Interviewer: The target is an HTH MarR-type domain-containing protein from Actinomycetota, with this sequence: MTEDELVAGWRDLLSRYHHTWCALDKALRDGHELGASEFEVLDHLAESPCDKPALRMQELGASVHLSQSALSRVVARMEAEGLVSRAMCATDRRGIYVELTEDGRKRHAEAIATHRSVLAAKLA

The starting minibinder has 63 residues: SDILADILMDRAWEIVLEIVETDLSEEEIERGKKEFRKYLEILKKYFPDDYKILKSYYDLFLN

The two are predicted to dock like this:
Amino acid sequence: MTEDELVAGWRDLLSRYHHTWCALDKALRDGHELGASEFEVLDHLAESPCDKPALRMQELGASVHLSQSALSRVVARMEAEGLVSRAMCATDRRGIYVELTEDGRKRHAEAIATHRSVLAAKLA
Amino acid sequence: SDILADILMDRAWEIVLEIVETDLSEEEIERGKKEFRKYLEILKKYFPDDYKILKSYYDLFLN
């Protein structure tokens, strides 16, 4: 692969990401009162294997590609909306955890078809 | 958000994680809380929305 081909491939990836992200954000806001980042938080929490889905703030930030300061603002807004709550585990794997609430689970279930439809339209 | 607010929030967040996730002495914890409260005072004055966020973490997990 030439350097020119590598750069062109990178720019194509960036363009597809940007257009897809903007489409997701618009569709989720219009249909479900969610930002794209808020949906990503819900989607990652819903993947958690426990009965009470929760992720550590550091793990969640890495998964959704946000700094801890940016994530703390998103989580605070989502908590004010009743979609998540914050908890601490002081024993095994100590940390601050973000937990999915019943309302968060419902909002995720309502929004996931919209999210996947946009992905299919923009990336398939 | 403002670059200064982001720096203060990130530094304060490092303190929270260190206190919550590692074994610190009582002296180290108190030093960290004192530094955290200094960041809270700056945020309270200049970035009140960020202050509210960070204050809520302090109240729930450090106080």

Where do they meet?

Designer: Binder helices 1 and 3 lie against target helices and strands, where Met57, Met88 and Ile96 offer nonpolar surface, and arginines 56, 73, 86 and 94 offer positive charge. All structures and binding effects here are computed, not measured.

Interviewer: What happens with Asp50→Asn + Ser56→Gly in the binder?

Designer: The pair is predicted to impair binding severely. In helix 3, Asp50 forms a salt bridge with target Arg73, and Ser56 hydrogen-bonds to target Arg86. Asparagine lacks the charge and glycine the hydroxyl, so either could matter. The design has no reliable placement, and the start remains our baseline.

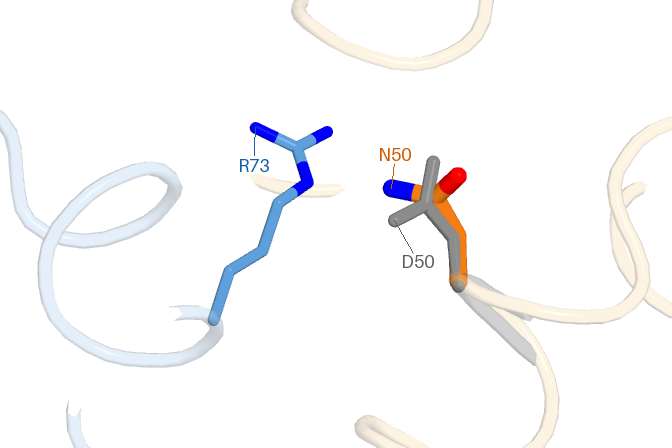
Asp50→Asn, overlaid on the earlier pose near target Arg73, with the old side chain gray, the new orange and target residues blue. Here and below, any dashes link polar atoms that lie close in one sampled model; a bond that most other predictions lack is treated as absent in the text.

Interviewer: And Trp13→Phe, in helix 1?

Designer: Predicted binding is essentially unchanged. Tryptophan rests against target Met57, Gln68 and Ile96, hydrogen-bonding to Gln68. Phenylalanine meets target Ser72 instead, while binder Val16 and Leu17 pick up Ile96, perhaps compensating. The baseline stays.

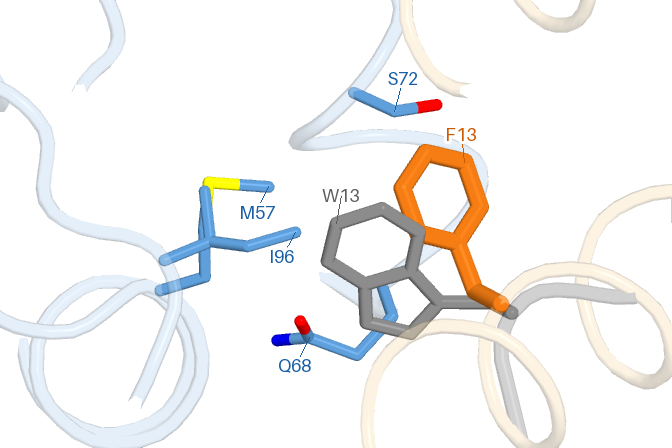
Trp13→Phe with target Met57, Gln68, Ser72 and Ile96.

Interviewer: How about Ser1→His + Glu21→Leu?

Designer: This is predicted to impair binding sharply, and is discarded. Position 1 has little contact either way. Glu21 in helix 1 pairs with target Arg56, makes a backbone hydrogen bond with Arg94 and touches Gly95, whereas leucine only grazes the site. Losing that anchor is the likelier cause, though it isn't isolated.

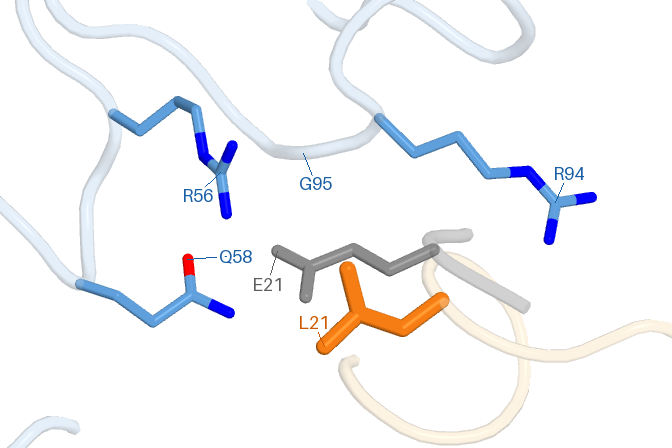
Glu21→Leu with target Arg56, Gln58, Arg94 and Gly95.

Interviewer: What about Val20→Ile + Phe61→Tyr?

Designer: They leave predicted binding about level, so neither is kept. Both positions lose target Met88 but retain Ile96. Tyrosine adds a hydrogen bond to the backbone of target Ala87, while binder Glu21 loses its bond to target Arg94. Gains and losses may cancel.

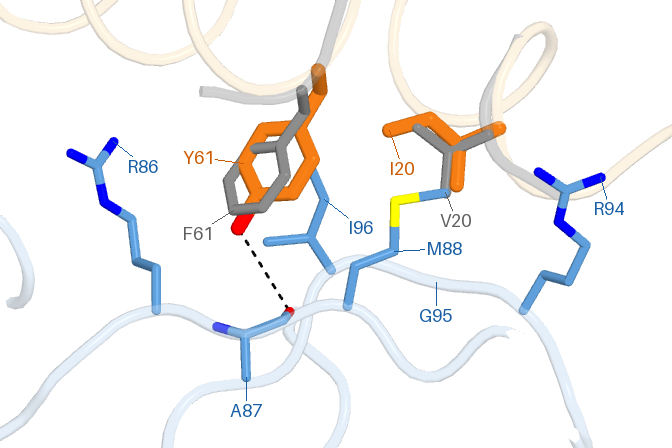
Val20→Ile + Phe61→Tyr with target Arg86, Ala87, Met88, Arg94, Gly95 and Ile96.

Interviewer: Leu60→Met, in helix 3?

Designer: No real change in binding is predicted. Leucine only brushes target Arg86, while flexible methionine settles against it. That contact alone apparently adds little, and the baseline holds.

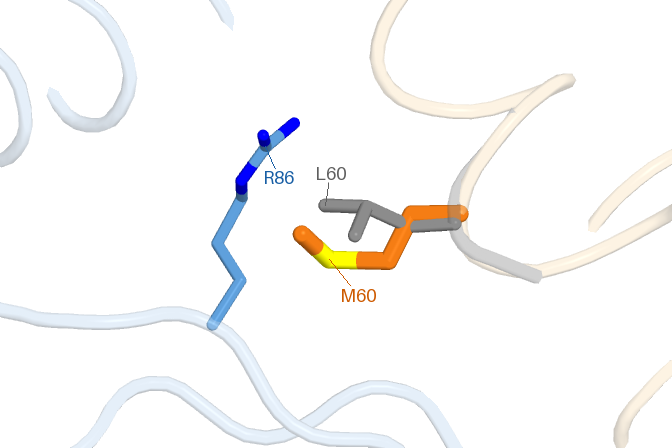
Leu60→Met beside target Arg86.

Interviewer: What does Asp50→Ala + Tyr57→Gln do?

Designer: It is predicted to impair binding greatly. Alanine cannot pair with target Arg73, and glutamine lacks the ring that covers target Ser72, Arg86 and Ile96. No dependable pose emerges, the two losses can't be separated, and both swaps are dropped.

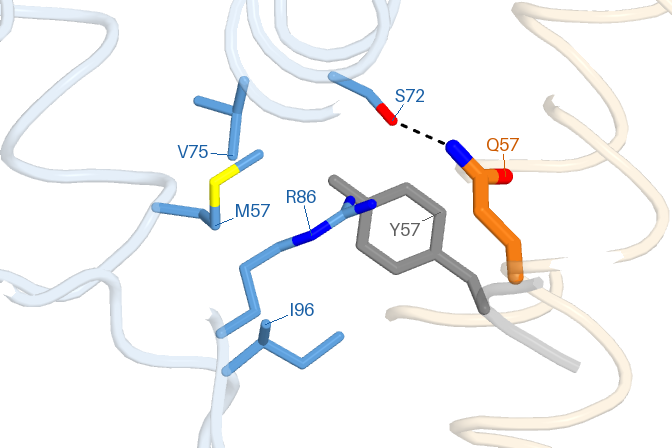
Tyr57→Gln with target Met57, Ser72, Val75, Arg86 and Ile96.

Interviewer: And Leu60→Gln?

Designer: Binding is expected to stay much the same, so leucine remains. Glutamine lies along target Arg86 and hydrogen-bonds to its side chain and backbone. Such bonds may only replace those both partners would make with water.

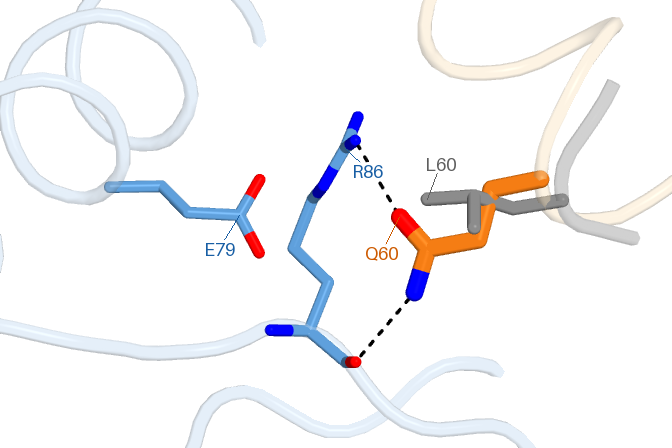
Leu60→Gln with target Glu79 and Arg86.

Interviewer: How does Val16→Leu fare?

Designer: It is predicted to improve binding, and becomes the baseline. Valine hardly reaches target Ile96 from helix 1, while the longer leucine nestles against it. Binder Met9 also gains target Ser69, and binder Leu17 gains target Gln68. Better nonpolar coverage is a plausible reason, and leucine also suits helices better.

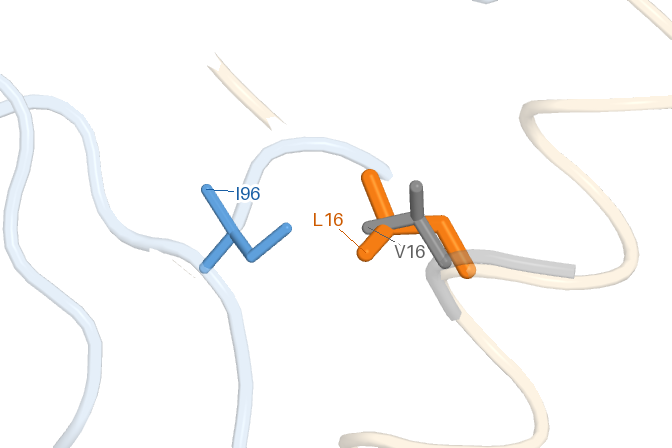
Val16→Leu beside target Ile96.

Interviewer: What about Ala5→Glu + Trp13→Asp?

Designer: Together they are predicted to impair binding heavily, and are set aside. Glu5 gains a salt bridge to target Arg73, and Asp13 hydrogen-bonds to target Ser69 and Ser72. But the ring covering target Met57, Gln68, Ser72 and Ile96 is gone, and binder Asp10 loses its bond to the Ser69 backbone. The polar gains probably can't repay that.

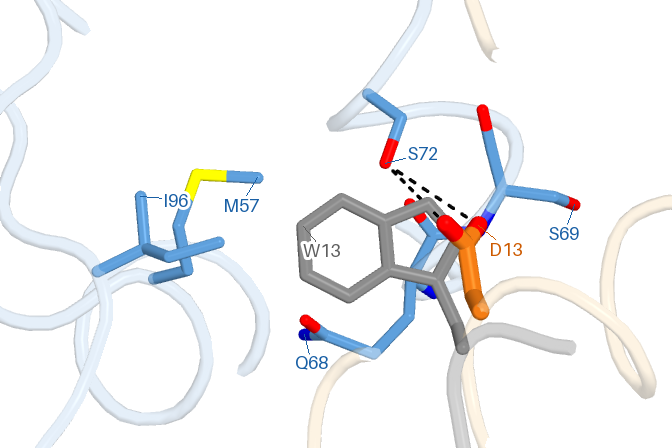
Trp13→Asp with target Met57, Gln68, Ser69, Ser72 and Ile96.

Interviewer: And Asp10→Leu + Ile53→Leu?

Designer: That design is predicted to impair binding by a wide margin. Asp10 in helix 1 hydrogen-bonds to the backbone and side chain of target Ser69, which leucine's side chain cannot do. Ile53 in helix 3 spans target Ser72, Arg73 and Ala76, while leucine keeps only Arg73. Either loss could be responsible, and the baseline stands.

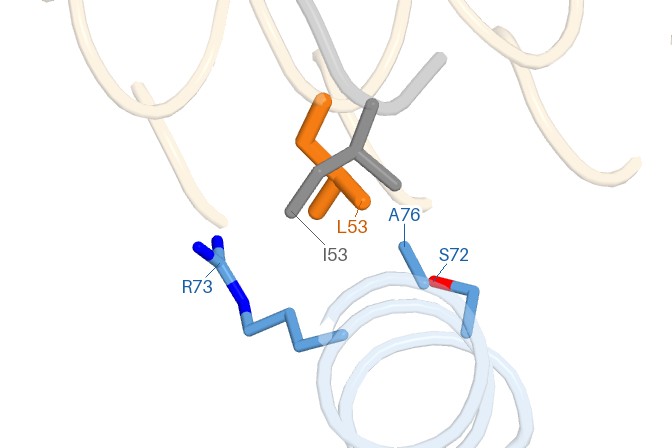
Ile53→Leu with target Ser72, Arg73 and Ala76.

Interviewer: What comes of Asp10→Val + Asp50→Glu?

Designer: These are predicted to impair binding markedly, so neither stays. Glu50 preserves the salt bridge to target Arg73, but Val10 loses the hydrogen bonds to target Ser69. That points toward position 10, although the longer glutamate might also disturb the fit, since binder Ile53 loses target Ser72.

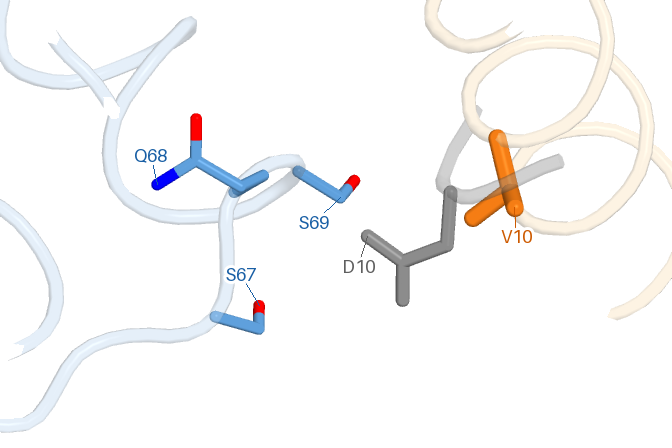
Asp10→Val with target Ser67, Gln68 and Ser69.

Interviewer: How about Ile29→Lys + Leu60→Met?

Designer: The combination is predicted to improve binding, and both enter the baseline. Position 29, in helix 2, makes no lasting target contact before or after. Leu60 already rests on target Arg86 by now, as does methionine. The contacts don't explain the gain, and although Leu60→Met was neutral earlier, the different background prevents crediting lysine alone.

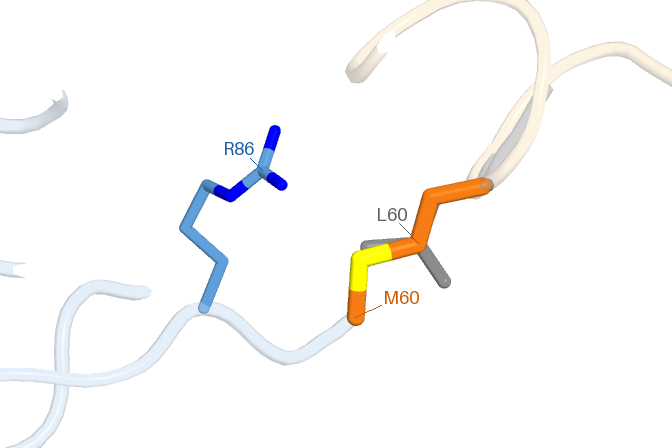
Leu60→Met next to target Arg86.

Interviewer: And Trp13→Phe + Leu17→Asn?

Designer: This pair is predicted to improve binding, and is carried forward. Phe13 keeps target Gln68 and Ser72 but gives up Met57 and Ile96, and binder Tyr57 now reaches target Met57. Asn17 keeps target Gln58 and releases Gln68. Smaller side chains may let the helices seat better, but Trp13→Phe alone was neutral earlier, and Asn17 isn't tested alone.

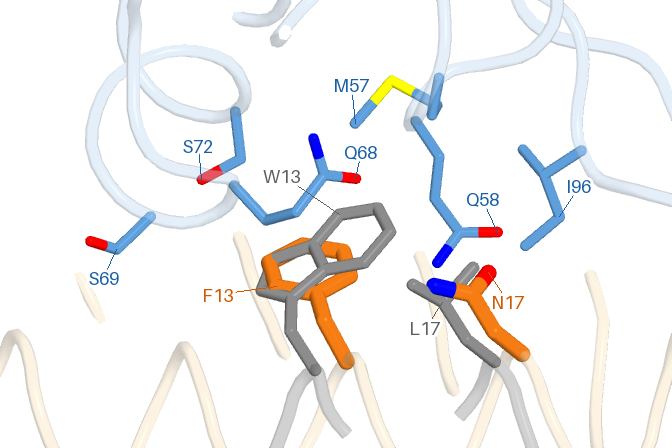
Trp13→Phe + Leu17→Asn with target Met57, Gln58, Gln68, Ser69, Ser72 and Ile96.

Interviewer: What about Asp10→Asn + Leu16→Val?

Designer: Predicted binding holds steady, as does the baseline. Asparagine preserves the hydrogen bonds to target Ser69, suggesting that position 10 needs bonding ability more than charge. Valine now reaches target Ile96 too, so leucine's earlier advantage may depend on its neighbors.

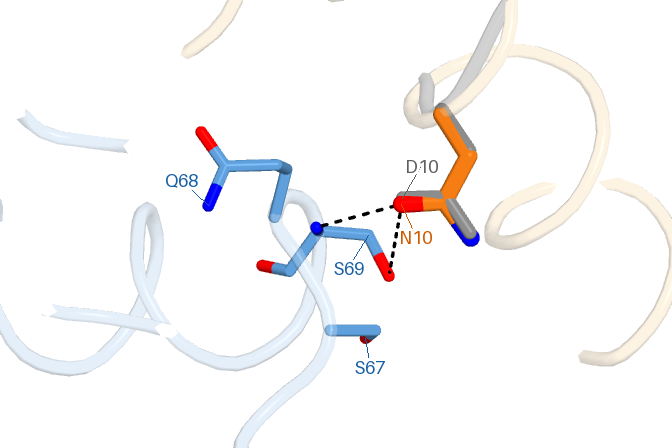
Asp10→Asn with target Ser67, Gln68 and Ser69.

Interviewer: Phe13→Tyr + Asn17→Gln?

Designer: They are predicted to impair binding substantially, and are dropped. Tyr13 keeps target Gln68 and trades Ser72 for Met57, while Gln17 leaves target Gln58 to hydrogen-bond with Gln68. The contacts don't account for so large a drop, and bulk alone is a poor explanation, since tryptophan and leucine were tolerated here.

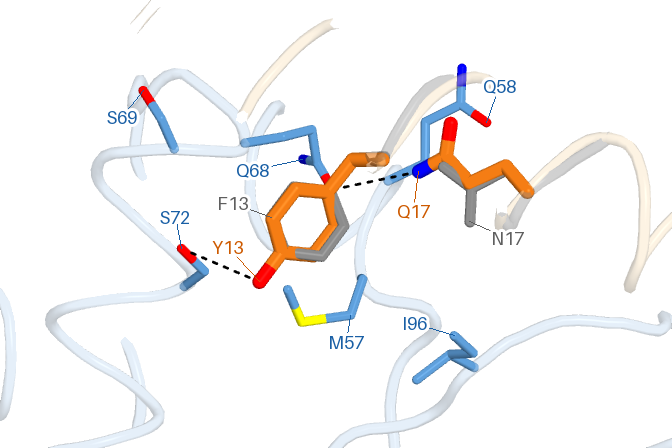
Phe13→Tyr + Asn17→Gln with target Met57, Gln58, Gln68, Ser69, Ser72 and Ile96.

Interviewer: How does Val20→Lys + Ile53→Val do?

Designer: It is predicted to impair binding strongly, leaving the baseline in place. Val20 in helix 1 fits against target Met88 and Gly95, while lysine only skims them and brings positive charge near target Arg93 and Arg94. The shorter Val53 loses target Arg73. Both changes may contribute.

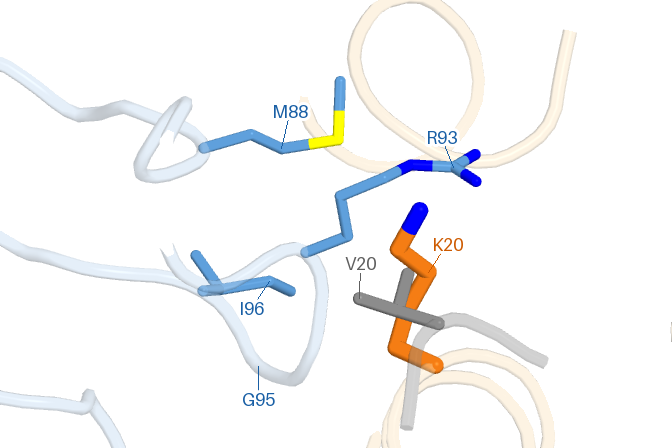
Val20→Lys with target Met88, Arg93, Gly95 and Ile96.

Interviewer: And Asp10→Leu + Asp50→His?

Designer: These swaps are predicted to impair binding drastically, and aren't kept. They remove the groups that hydrogen-bond to target Ser69 and pair with target Arg73. The binder has no trustworthy placement, so new contacts can't be described.

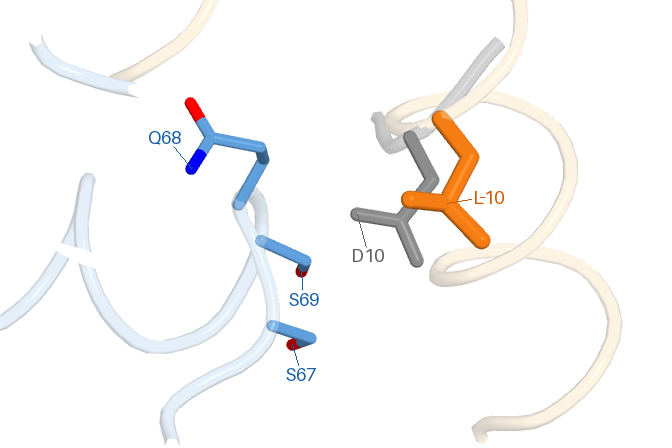
Asp10→Leu with target Ser67, Gln68 and Ser69.

Interviewer: Which design comes out best overall?

Designer: The one carrying Trp13→Phe + Val16→Leu + Leu17→Asn + Ile29→Lys + Leu60→Met. It is predicted to improve binding greatly over the start, with a confidently modelled interface. Its sequence is: SDILADILMDRAFEILNEIVETDLSEEEKERGKKEFRKYLEILKKYFPDDYKILKSYYDMFLN

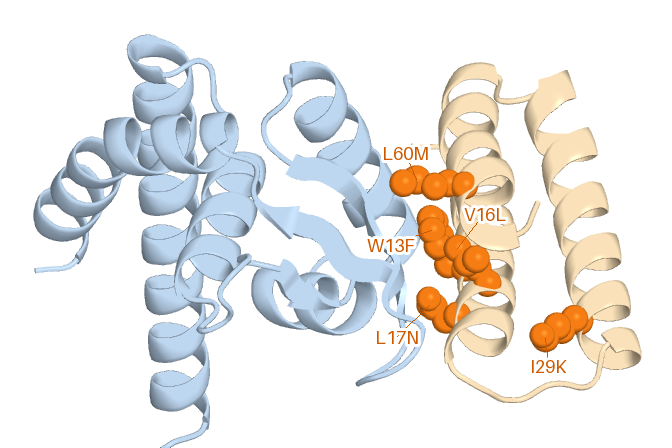
The final complex, with the target pale blue, the binder pale orange and side chains that differ from the start as orange spheres.

Interviewer: What does this target want from a binder?

Designer: The predictions favor a nonpolar core with polar anchors around it. In binder helix 1, that means an aromatic ring at 13, best as phenylalanine alongside Asn17, and aliphatic side chains at 16 and 20 covering target Ile96 and Met88. In binder helix 3, Ile53 lies on target Ser72, Arg73 and Ala76, while the rings at 57 and 61 cover Arg86 and Ile96. Position 60 accepts leucine, methionine or glutamine.

For anchors, they favor aspartate or asparagine at binder position 10 for target Ser69, and acids facing the target's arginines: Asp6 and Asp50 for Arg73, Glu21 for Arg56, and Asp23 for Arg94. Binder Ser56 adds a hydrogen bond to target Arg86.

They disfavor nonpolar residues at binder positions 10 and 21, charge at 13 or 20, losing the acid at 50, reshaping Ile53, and combining Tyr13 with Gln17. Those warnings all come from paired swaps, so each position's share remains uncertain.